# Designing a minibinder for adenine phosphoribosyltransferase

The target is adenine phosphoribosyltransferase, a purine salvage enzyme, from a Chloroflexota bacterium. Its binding site consists largely of loops, with parts of nearby strands and helices.

Target sequence: MIMDIKSYIRYVDNYPSSGILFRDITPLIYSPKVFKYIIDKLCDHINPSEIDVICSIDSRGFIFGAPVSYKLSIPFVLLRKKGKLPPDVYSSNYQLEYGSSTLELSRNLVSINSNVALIDDLLATGGSALAANDLISKSGSLVKNFLFVIELLELNGRKKLPKNSNVFTVVED

Starting binder, a helical protein of 78 residues: NEIEKILKLIYEGSAILEALGDYGEELADYYAKRAVAALRKLDPKRLEEAKAMARKAYEEGELPPEFKELMEKIEAIQ

Predicted starting complex, target first:
């Protein structure tokens, strides 16, 4: 069954400012049938015999990564913004045009040589996904699957991800 | 005009960060990158005019403190 997920995105014109089209995902989460469908689709693209850990990016990624981890009975790991995890951590800085951002991963959670599935809500520029990939690599492991609920095609984030990785998005927008 | 369009991109990036925080980070980055790319295409006289207008907006509090590094990058464009 193919559900029209895009019809559940609330498009808000001129928010937060003139000329911007905001994509509000609240109806995706609020509708139990839609939310279940999204989680089931993400799970269908994860092979539990090949994936050792689910990880998600702070904080909206947690909304989708946690249910997948629960359904598949795969460990769940949080990638958090700087300063939100207690020491010791791996860090990955990534550059933005207006500054930089940092993601952190607790040391000693992901065993070396683990296969990881990264789950987030949005694939935009790919910057945060690459930073997450760098963190997992620093821990001695590999992101085998990149999974997202919404892909913003205009921003070309998919092209920045490792060529040998599997990338799945539920909705292309 | 050309400079007004560039300043609009900067203001849009600012508004995204203010309203959305971390959620808007990559979109704000996208708008800031477009602004910088457009600035690099300006002739030197127009570039200096655009820099002055962006600097004034930042100094007067119309742009957020988070844009300090963006302002530094803009000032460095040749």

All structures here are models, and the effects on binding are computed estimates that no experiment has checked. Each candidate is made from, and compared with, the best binder so far, called the working design.

## The second helix and its surroundings

What does Glu66→Leu do in a loop of the binder? It is predicted to be neutral. Leucine rests against target Tyr98, which the glutamate only grazes, but binder Glu69 loses contact with target Gly99. The gain and loss may cancel, and Glu66 stays.

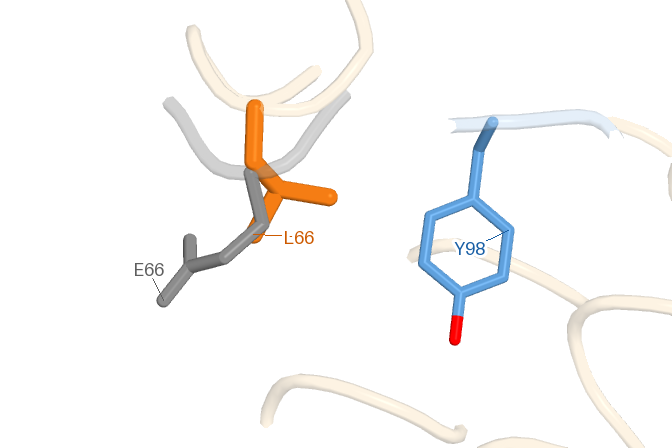
Glu66→Leu beside target Tyr98, with the old side chain gray, the new one orange and target residues blue, as in all close-ups. Only one of the repeated predictions is pictured each time, with dashes for its possible hydrogen bonds; the discussion ignores those that don't recur across predictions.

How does Asp29→Trp fare in the second helix? It is predicted to be strongly deleterious. The aspartate lies against target Leu96 and hydrogen-bonds to the backbone of Glu97, despite that residue's like charge. The candidate has no reliable modeled pose, but tryptophan probably forfeits the bond and crowds the loop. The change is discarded.

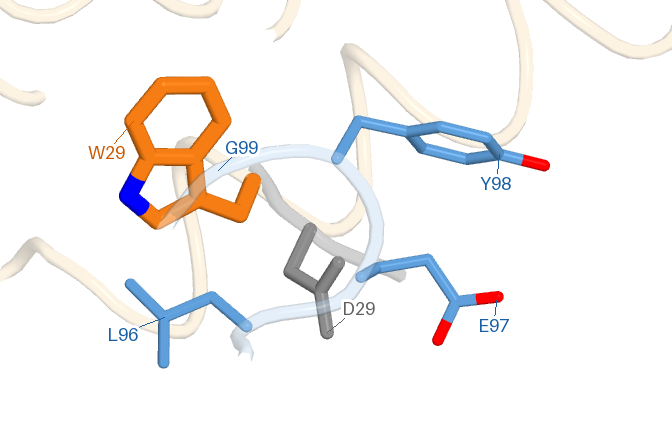
Asp29→Trp with target Leu96, Glu97, Tyr98 and Gly99.

What follows from Glu12→Val and Glu25→Val, in the first and second helices? The pair is expected to reduce affinity and is dropped. Val12 still touches target Ile20. Val25 keeps the contact with target Leu96 and the backbone hydrogen bond to Tyr98, but loses the salt bridge to Lys81 and the hydrogen bonds to Tyr94 and Ser101. Binder Lys8 and Tyr30 lose hydrogen bonds too. Position 25 is the likelier cause, though it is not isolated here.

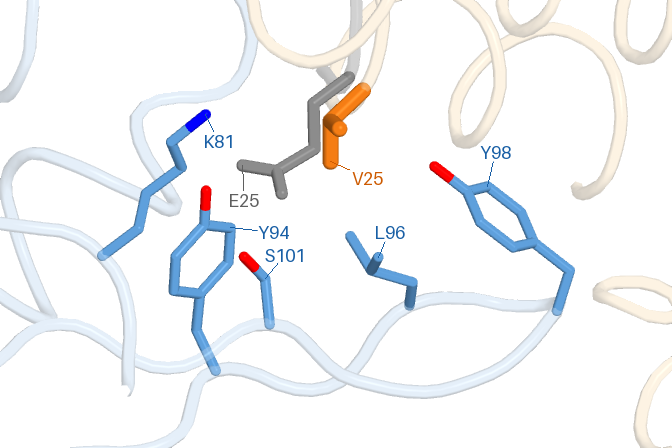
Glu25→Val with target Lys81, Tyr94, Leu96, Tyr98 and Ser101.

What about Glu26→Arg with Tyr31→His, both in the second helix? They are predicted to diminish binding sharply, so neither is kept. Glu26 hydrogen-bonds to the backbone of target Thr125, Gly127 and Ser128, and to the threonine and serine side chains, while Tyr31 covers target Ile20. No dependable pose emerges. Such a cluster of hydrogen-bond donors suits an anion and probably cannot accommodate arginine, although histidine may contribute to the loss.

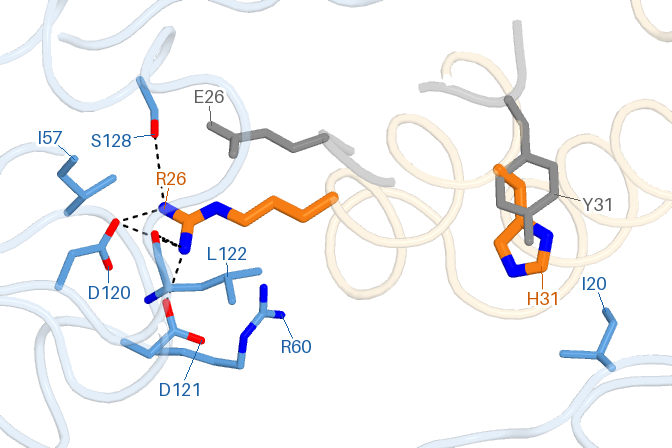
Glu26→Arg and Tyr31→His with target residues including Ile20, Arg60, Asp120 and Ser128.

## Packing around the target's Pro16 and Tyr98

What is the effect of Ala19→Ser in the first helix with Phe67→Leu in the loop? The combination is predicted to be deleterious and is set aside. Ala19 normally meets target Pro16, and Phe67 meets target Tyr98. The candidate's placement is uncertain, so either a polar group beside the proline or the missing aromatic ring could be responsible.

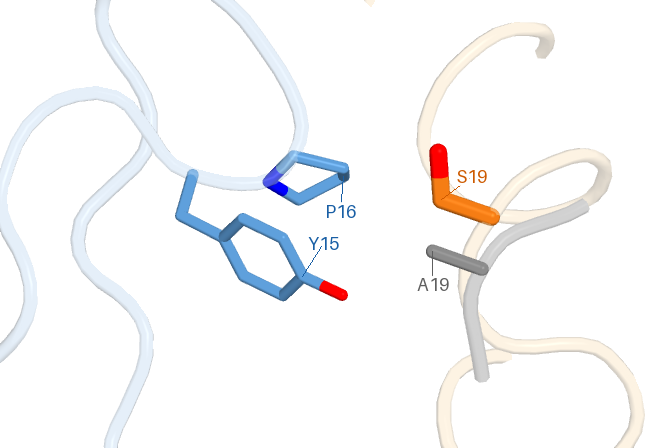
Ala19→Ser near target Tyr15 and Pro16.

How do Leu17→Trp and Leu70→Met fare, in the first and fourth helices? Together they are expected to reduce affinity. Both leucines sit against target Tyr98, and Leu70 also touches Glu97. The model cannot place this candidate with confidence; a larger or more flexible side chain may disturb the fit around the tyrosine. Both leucines stay.

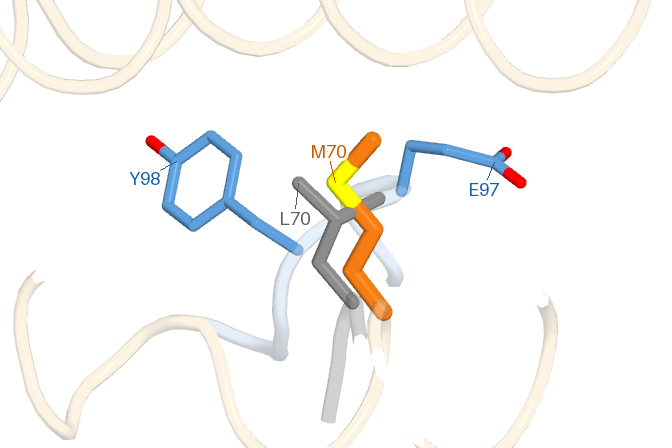
Leu70→Met beside target Glu97 and Tyr98.

What happens with Tyr23→Ile, Tyr30→Arg, Val36→His and Glu66→Asp together? This candidate is predicted to be strongly deleterious and is discarded. In the working design, Tyr23 lies on target Phe22 and Arg60, and Tyr30 touches target Leu155 and hydrogen-bonds to Glu154. Val36 meets target Glu97, while Glu66 only brushes target Tyr98. With so many changes and no trustworthy pose, the cause cannot be assigned.

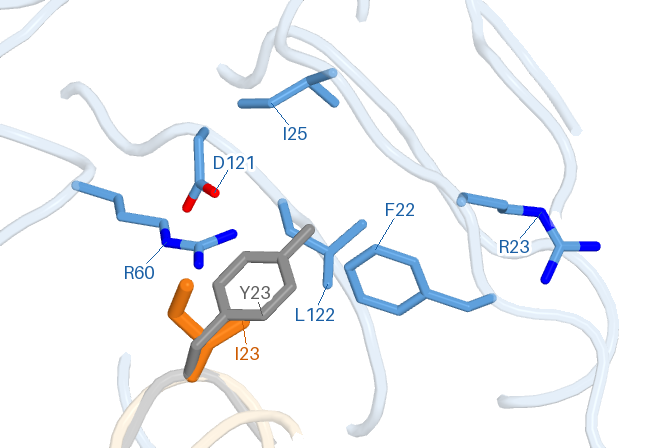
Tyr23→Ile, laid onto the earlier design's pose, with target residues including Phe22, Arg23 and Arg60.

What does Ile16→Leu do in the first helix? The swap is predicted to be neutral. Leucine keeps the contact with target Pro16 and also reaches Ile20, while binder Glu26 loses touch with target Ala124. This nonpolar patch appears to accept either isomer, and Ile16 remains.

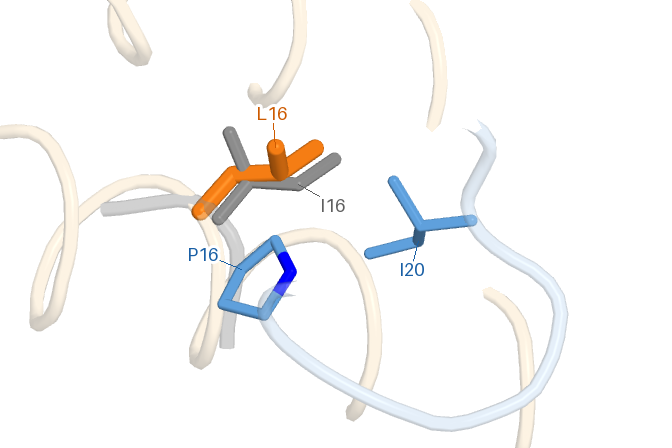
Ile16→Leu with target Pro16 and Ile20.

## The first helix and the start of the second

How does Glu12→Gln affect the binder? It is expected to enhance affinity, and the candidate becomes the working design. Glutamine still lies against target Ile20 and adds a hydrogen bond to the backbone of Ser18. Binder Lys8 gives up its own bond to that backbone and simply rests on the serine. An amide can donate a hydrogen bond where a carboxylate cannot, which plausibly explains the gain.

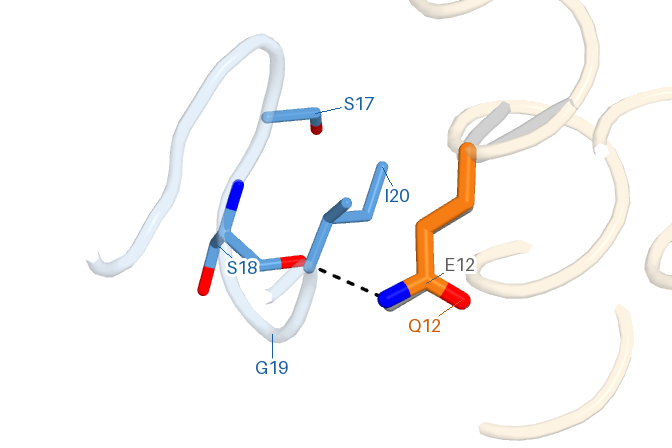
Glu12→Gln with target Ser17, Ser18, Gly19 and Ile20.

What about Tyr23→Asp, early in the second helix? The change is predicted to be neutral and is not adopted. Aspartate touches target Arg60, as the tyrosine does, and binder Asp22 gains a salt bridge to target Lys84. Against that, binder Glu25 loses its packing with target Tyr94, and binder Glu26 its bond to the backbone of target Thr125. The ring at position 23 seems dispensable.

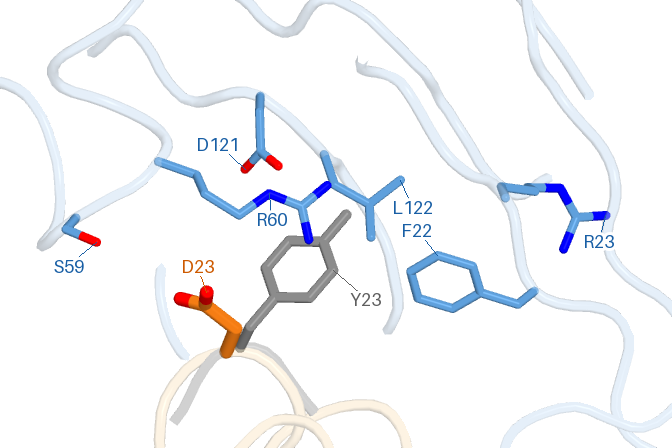
Tyr23→Asp with target residues including Phe22, Ser59 and Arg60.

What happens when Tyr23→Asp comes with Ile3→Val, Leu20→Phe and Met53→Asn? The set is predicted to boost binding, and all four enter the working design. Where Leu20 touches only target Phe22, phenylalanine also reaches Tyr15 and Pro16. Asp23 just skims target Asp58 and Ser59, and positions 3 and 53 make no lasting target contact.

Elsewhere, binder Asp22 bonds with target Lys81 and Lys84, binder Glu26 gains a bond to the backbone of target Gly126, and binder Glu25 lets go of target Tyr94. Since Tyr23→Asp alone is predicted to be neutral, a ring filling the aromatic patch is an attractive explanation, but no candidate tests Phe20 separately.

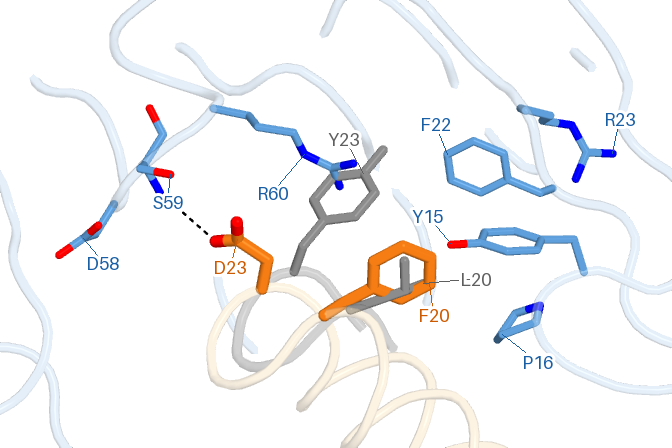
Tyr23→Asp and Leu20→Phe with target residues including Tyr15, Pro16, Phe22 and Arg60.

## The polar center and its flanks

How do Glu26→Arg and Ala32→Gly fare in the second helix? They are expected to reduce affinity greatly and are dropped. Glu26 is hydrogen-bonded to target Thr125, Gly126 and Ser128, and Ala32 touches target Glu97. The candidate lacks a credible pose. Glycine may loosen the helix, but this second large loss involving Arg26 strengthens the suspicion that the pocket needs an acid.

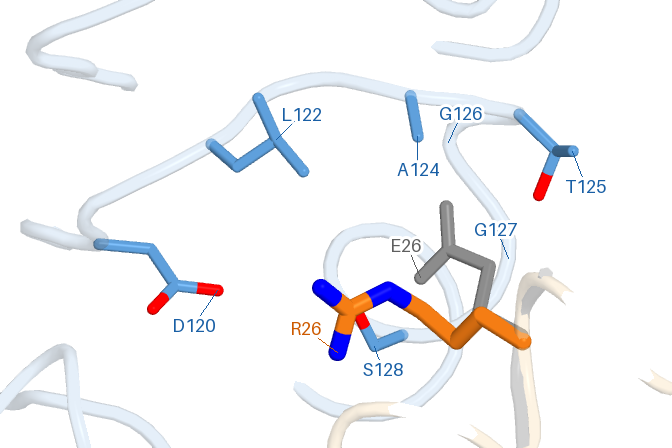
Glu26→Arg, laid onto the earlier design's pose, with target residues including Thr125, Gly126, Gly127 and Ser128.

What does Phe67→Met do in the loop? It is predicted to be deleterious, so Phe67 stays. Methionine does not maintain the contact with target Tyr98, although binder Glu69 now touches that ring. Binder Asp22 also loses its bonds to target Lys81 and Lys84. Together with the earlier candidate carrying Leu67, this suggests that an aromatic ring holds the tyrosine better than an aliphatic chain.

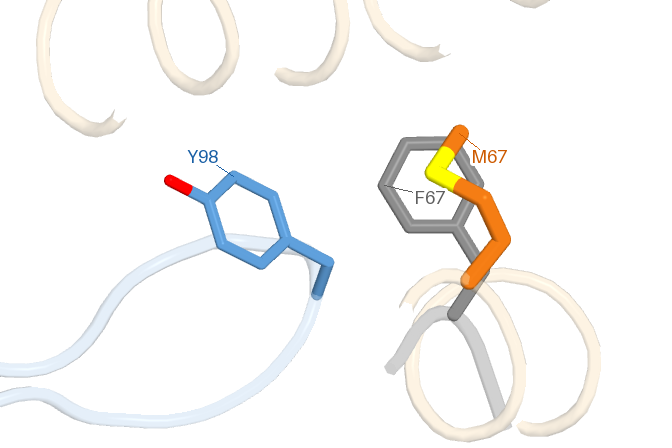
Phe67→Met beside target Tyr98.

What follows from Glu25→Ile in the second helix? This change is predicted to diminish binding and is not kept. Isoleucine packs against target Tyr94 and makes a backbone hydrogen bond to Tyr98, but the salt bridge to Lys81 and the hydrogen bond to Ser101 disappear. Binder Asp22 also loses its salt bridge to target Lys84. As with valine, nonpolar packing seems a poor substitute for the carboxylate.

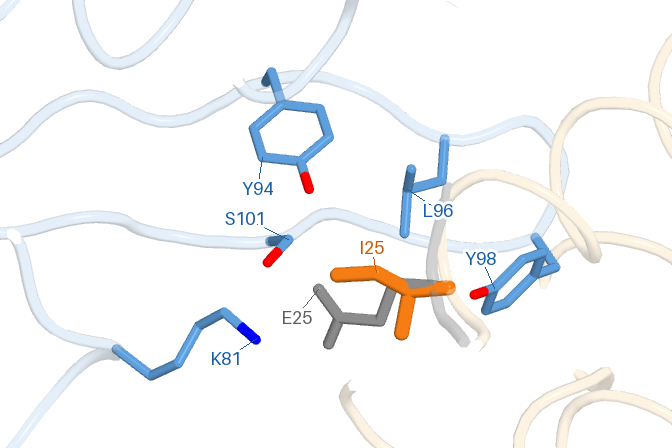
Glu25→Ile with target Lys81, Tyr94, Leu96, Tyr98 and Ser101.

What about Glu25→Gln, Glu26→Asp, Leu27→Asp and Tyr31→Lys, all in the second helix? The combination is predicted to be strongly deleterious and is discarded. It removes the charge facing target Lys81 and shortens the acid reaching target Thr125 and Ser128. It also puts charges in place of Leu27, which grazes target Leu155, and Tyr31, which covers target Ile20. No convincing pose is found, and any of these could contribute.

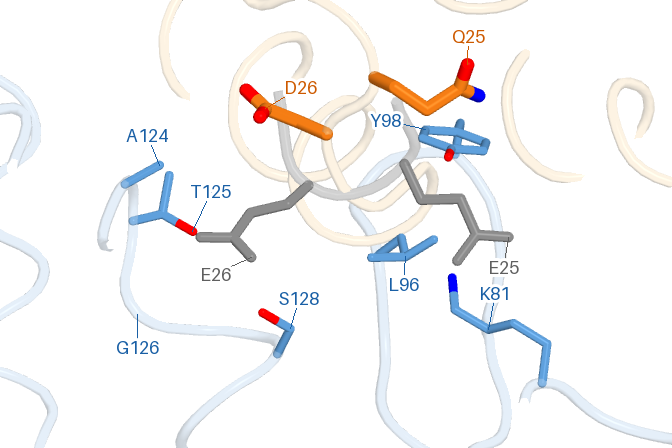
Glu26→Asp and Glu25→Gln, laid onto the earlier design's pose, with target residues including Lys81, Tyr98, Thr125 and Ser128.

How does Tyr31→Asp fare alone? It is expected to reduce affinity, and Tyr31 is retained. Aspartate loses the contact with target Ile20. Binder Lys8 and Gln12 lose their hold on target Ser18, and binder Ala15 on target Pro16, although binder Glu25 regains target Tyr94. The tyrosine probably helps seat this whole target loop, so its replacement may also have hurt the candidates with histidine or lysine here.

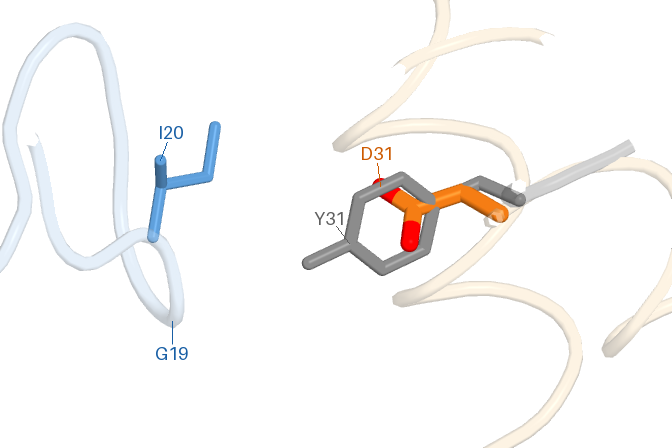
Tyr31→Asp near target Gly19 and Ile20.

## The periphery and the first helix

What do Lys5→Ala in the first helix and Pro64→Val in the loop do? The pair is predicted to be beneficial and joins the working design. Neither position has a persistent target contact, before or after. Binder Glu25 recovers its hydrogen bond to target Tyr94, while binder Lys73 loses contact with target Glu97. These shifts do not clearly explain the gain, which may arise indirectly through the binder's fold.

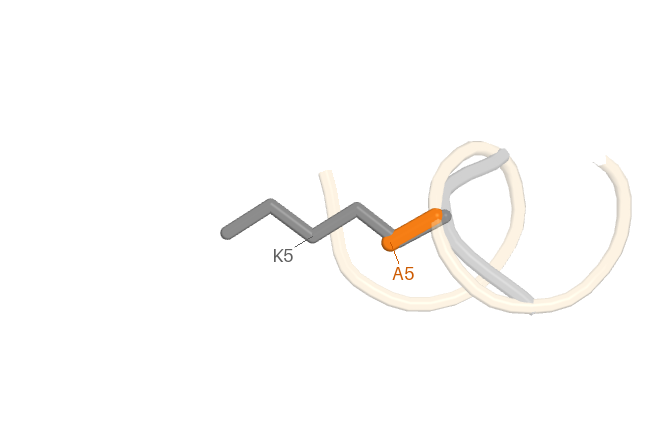
Lys5→Ala, with no target residue close enough to be drawn.

What is the effect of Ala19→Leu in the first helix? It is predicted to diminish binding, so Ala19 stays. Leucine keeps the contact with target Pro16 and adds Tyr15, but binder Phe20 loses that same tyrosine, and binder Leu70 loses target Glu97. The larger side chain may compete with Phe20 for space. With the earlier serine candidate in mind, a small nonpolar residue seems to fit best.

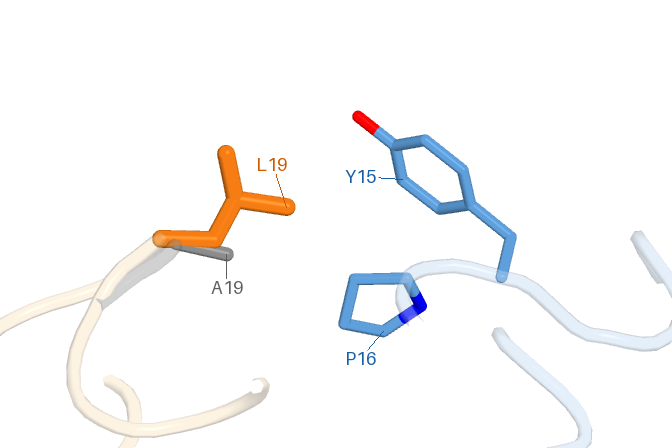
Ala19→Leu with target Tyr15 and Pro16.

## The resulting binder

The best design carries Ile3→Val, Lys5→Ala, Glu12→Gln, Leu20→Phe, Tyr23→Asp, Met53→Asn and Pro64→Val. It is predicted to bind far better than the starting binder, and its interface is modeled with confidence.

Final sequence: NEVEAILKLIYQGSAILEAFGDDGEELADYYAKRAVAALRKLDPKRLEEAKANARKAYEEGELVPEFKELMEKIEAIQ

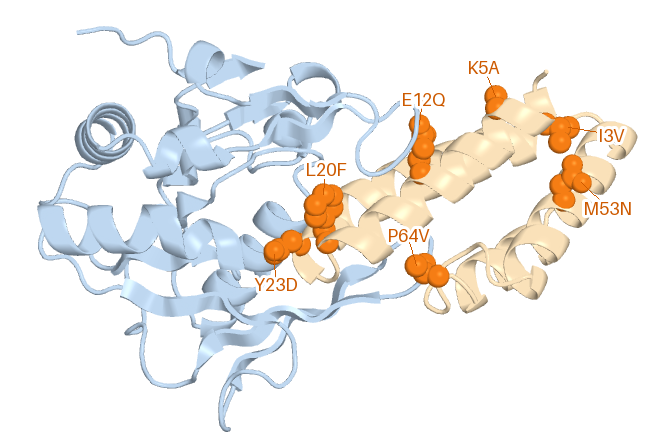
The final complex, with the target pale blue, the binder pale orange and side chains that differ from the start as orange spheres.

## What this target wants

The predictions favor a set of acids on the binder's second helix. Glu25 pairs with target Lys81 and hydrogen-bonds to Tyr94 and Ser101, and Asp29 holds the backbone of target Glu97. Glu26 reaches into the target loop from Thr125 to Ser128 and looks central, although it is never changed alone.

Around these acids, the models favor nonpolar packing on two target loops. Binder Phe67, Leu17 and Leu70 surround target Tyr98. On the other loop, binder Phe20 meets target Tyr15, Pro16 and Phe22, binder Tyr31 covers target Ile20, and the amide of binder Gln12 bonds to the backbone of target Ser18. Binder positions 16, 23 and 66 tolerate some variation.

The predictions argue against branched nonpolar residues at binder position 25, a bulky ring at 29, leucine at 19, losing the aromatic rings at 31 or 67, and probably a positive charge at 26.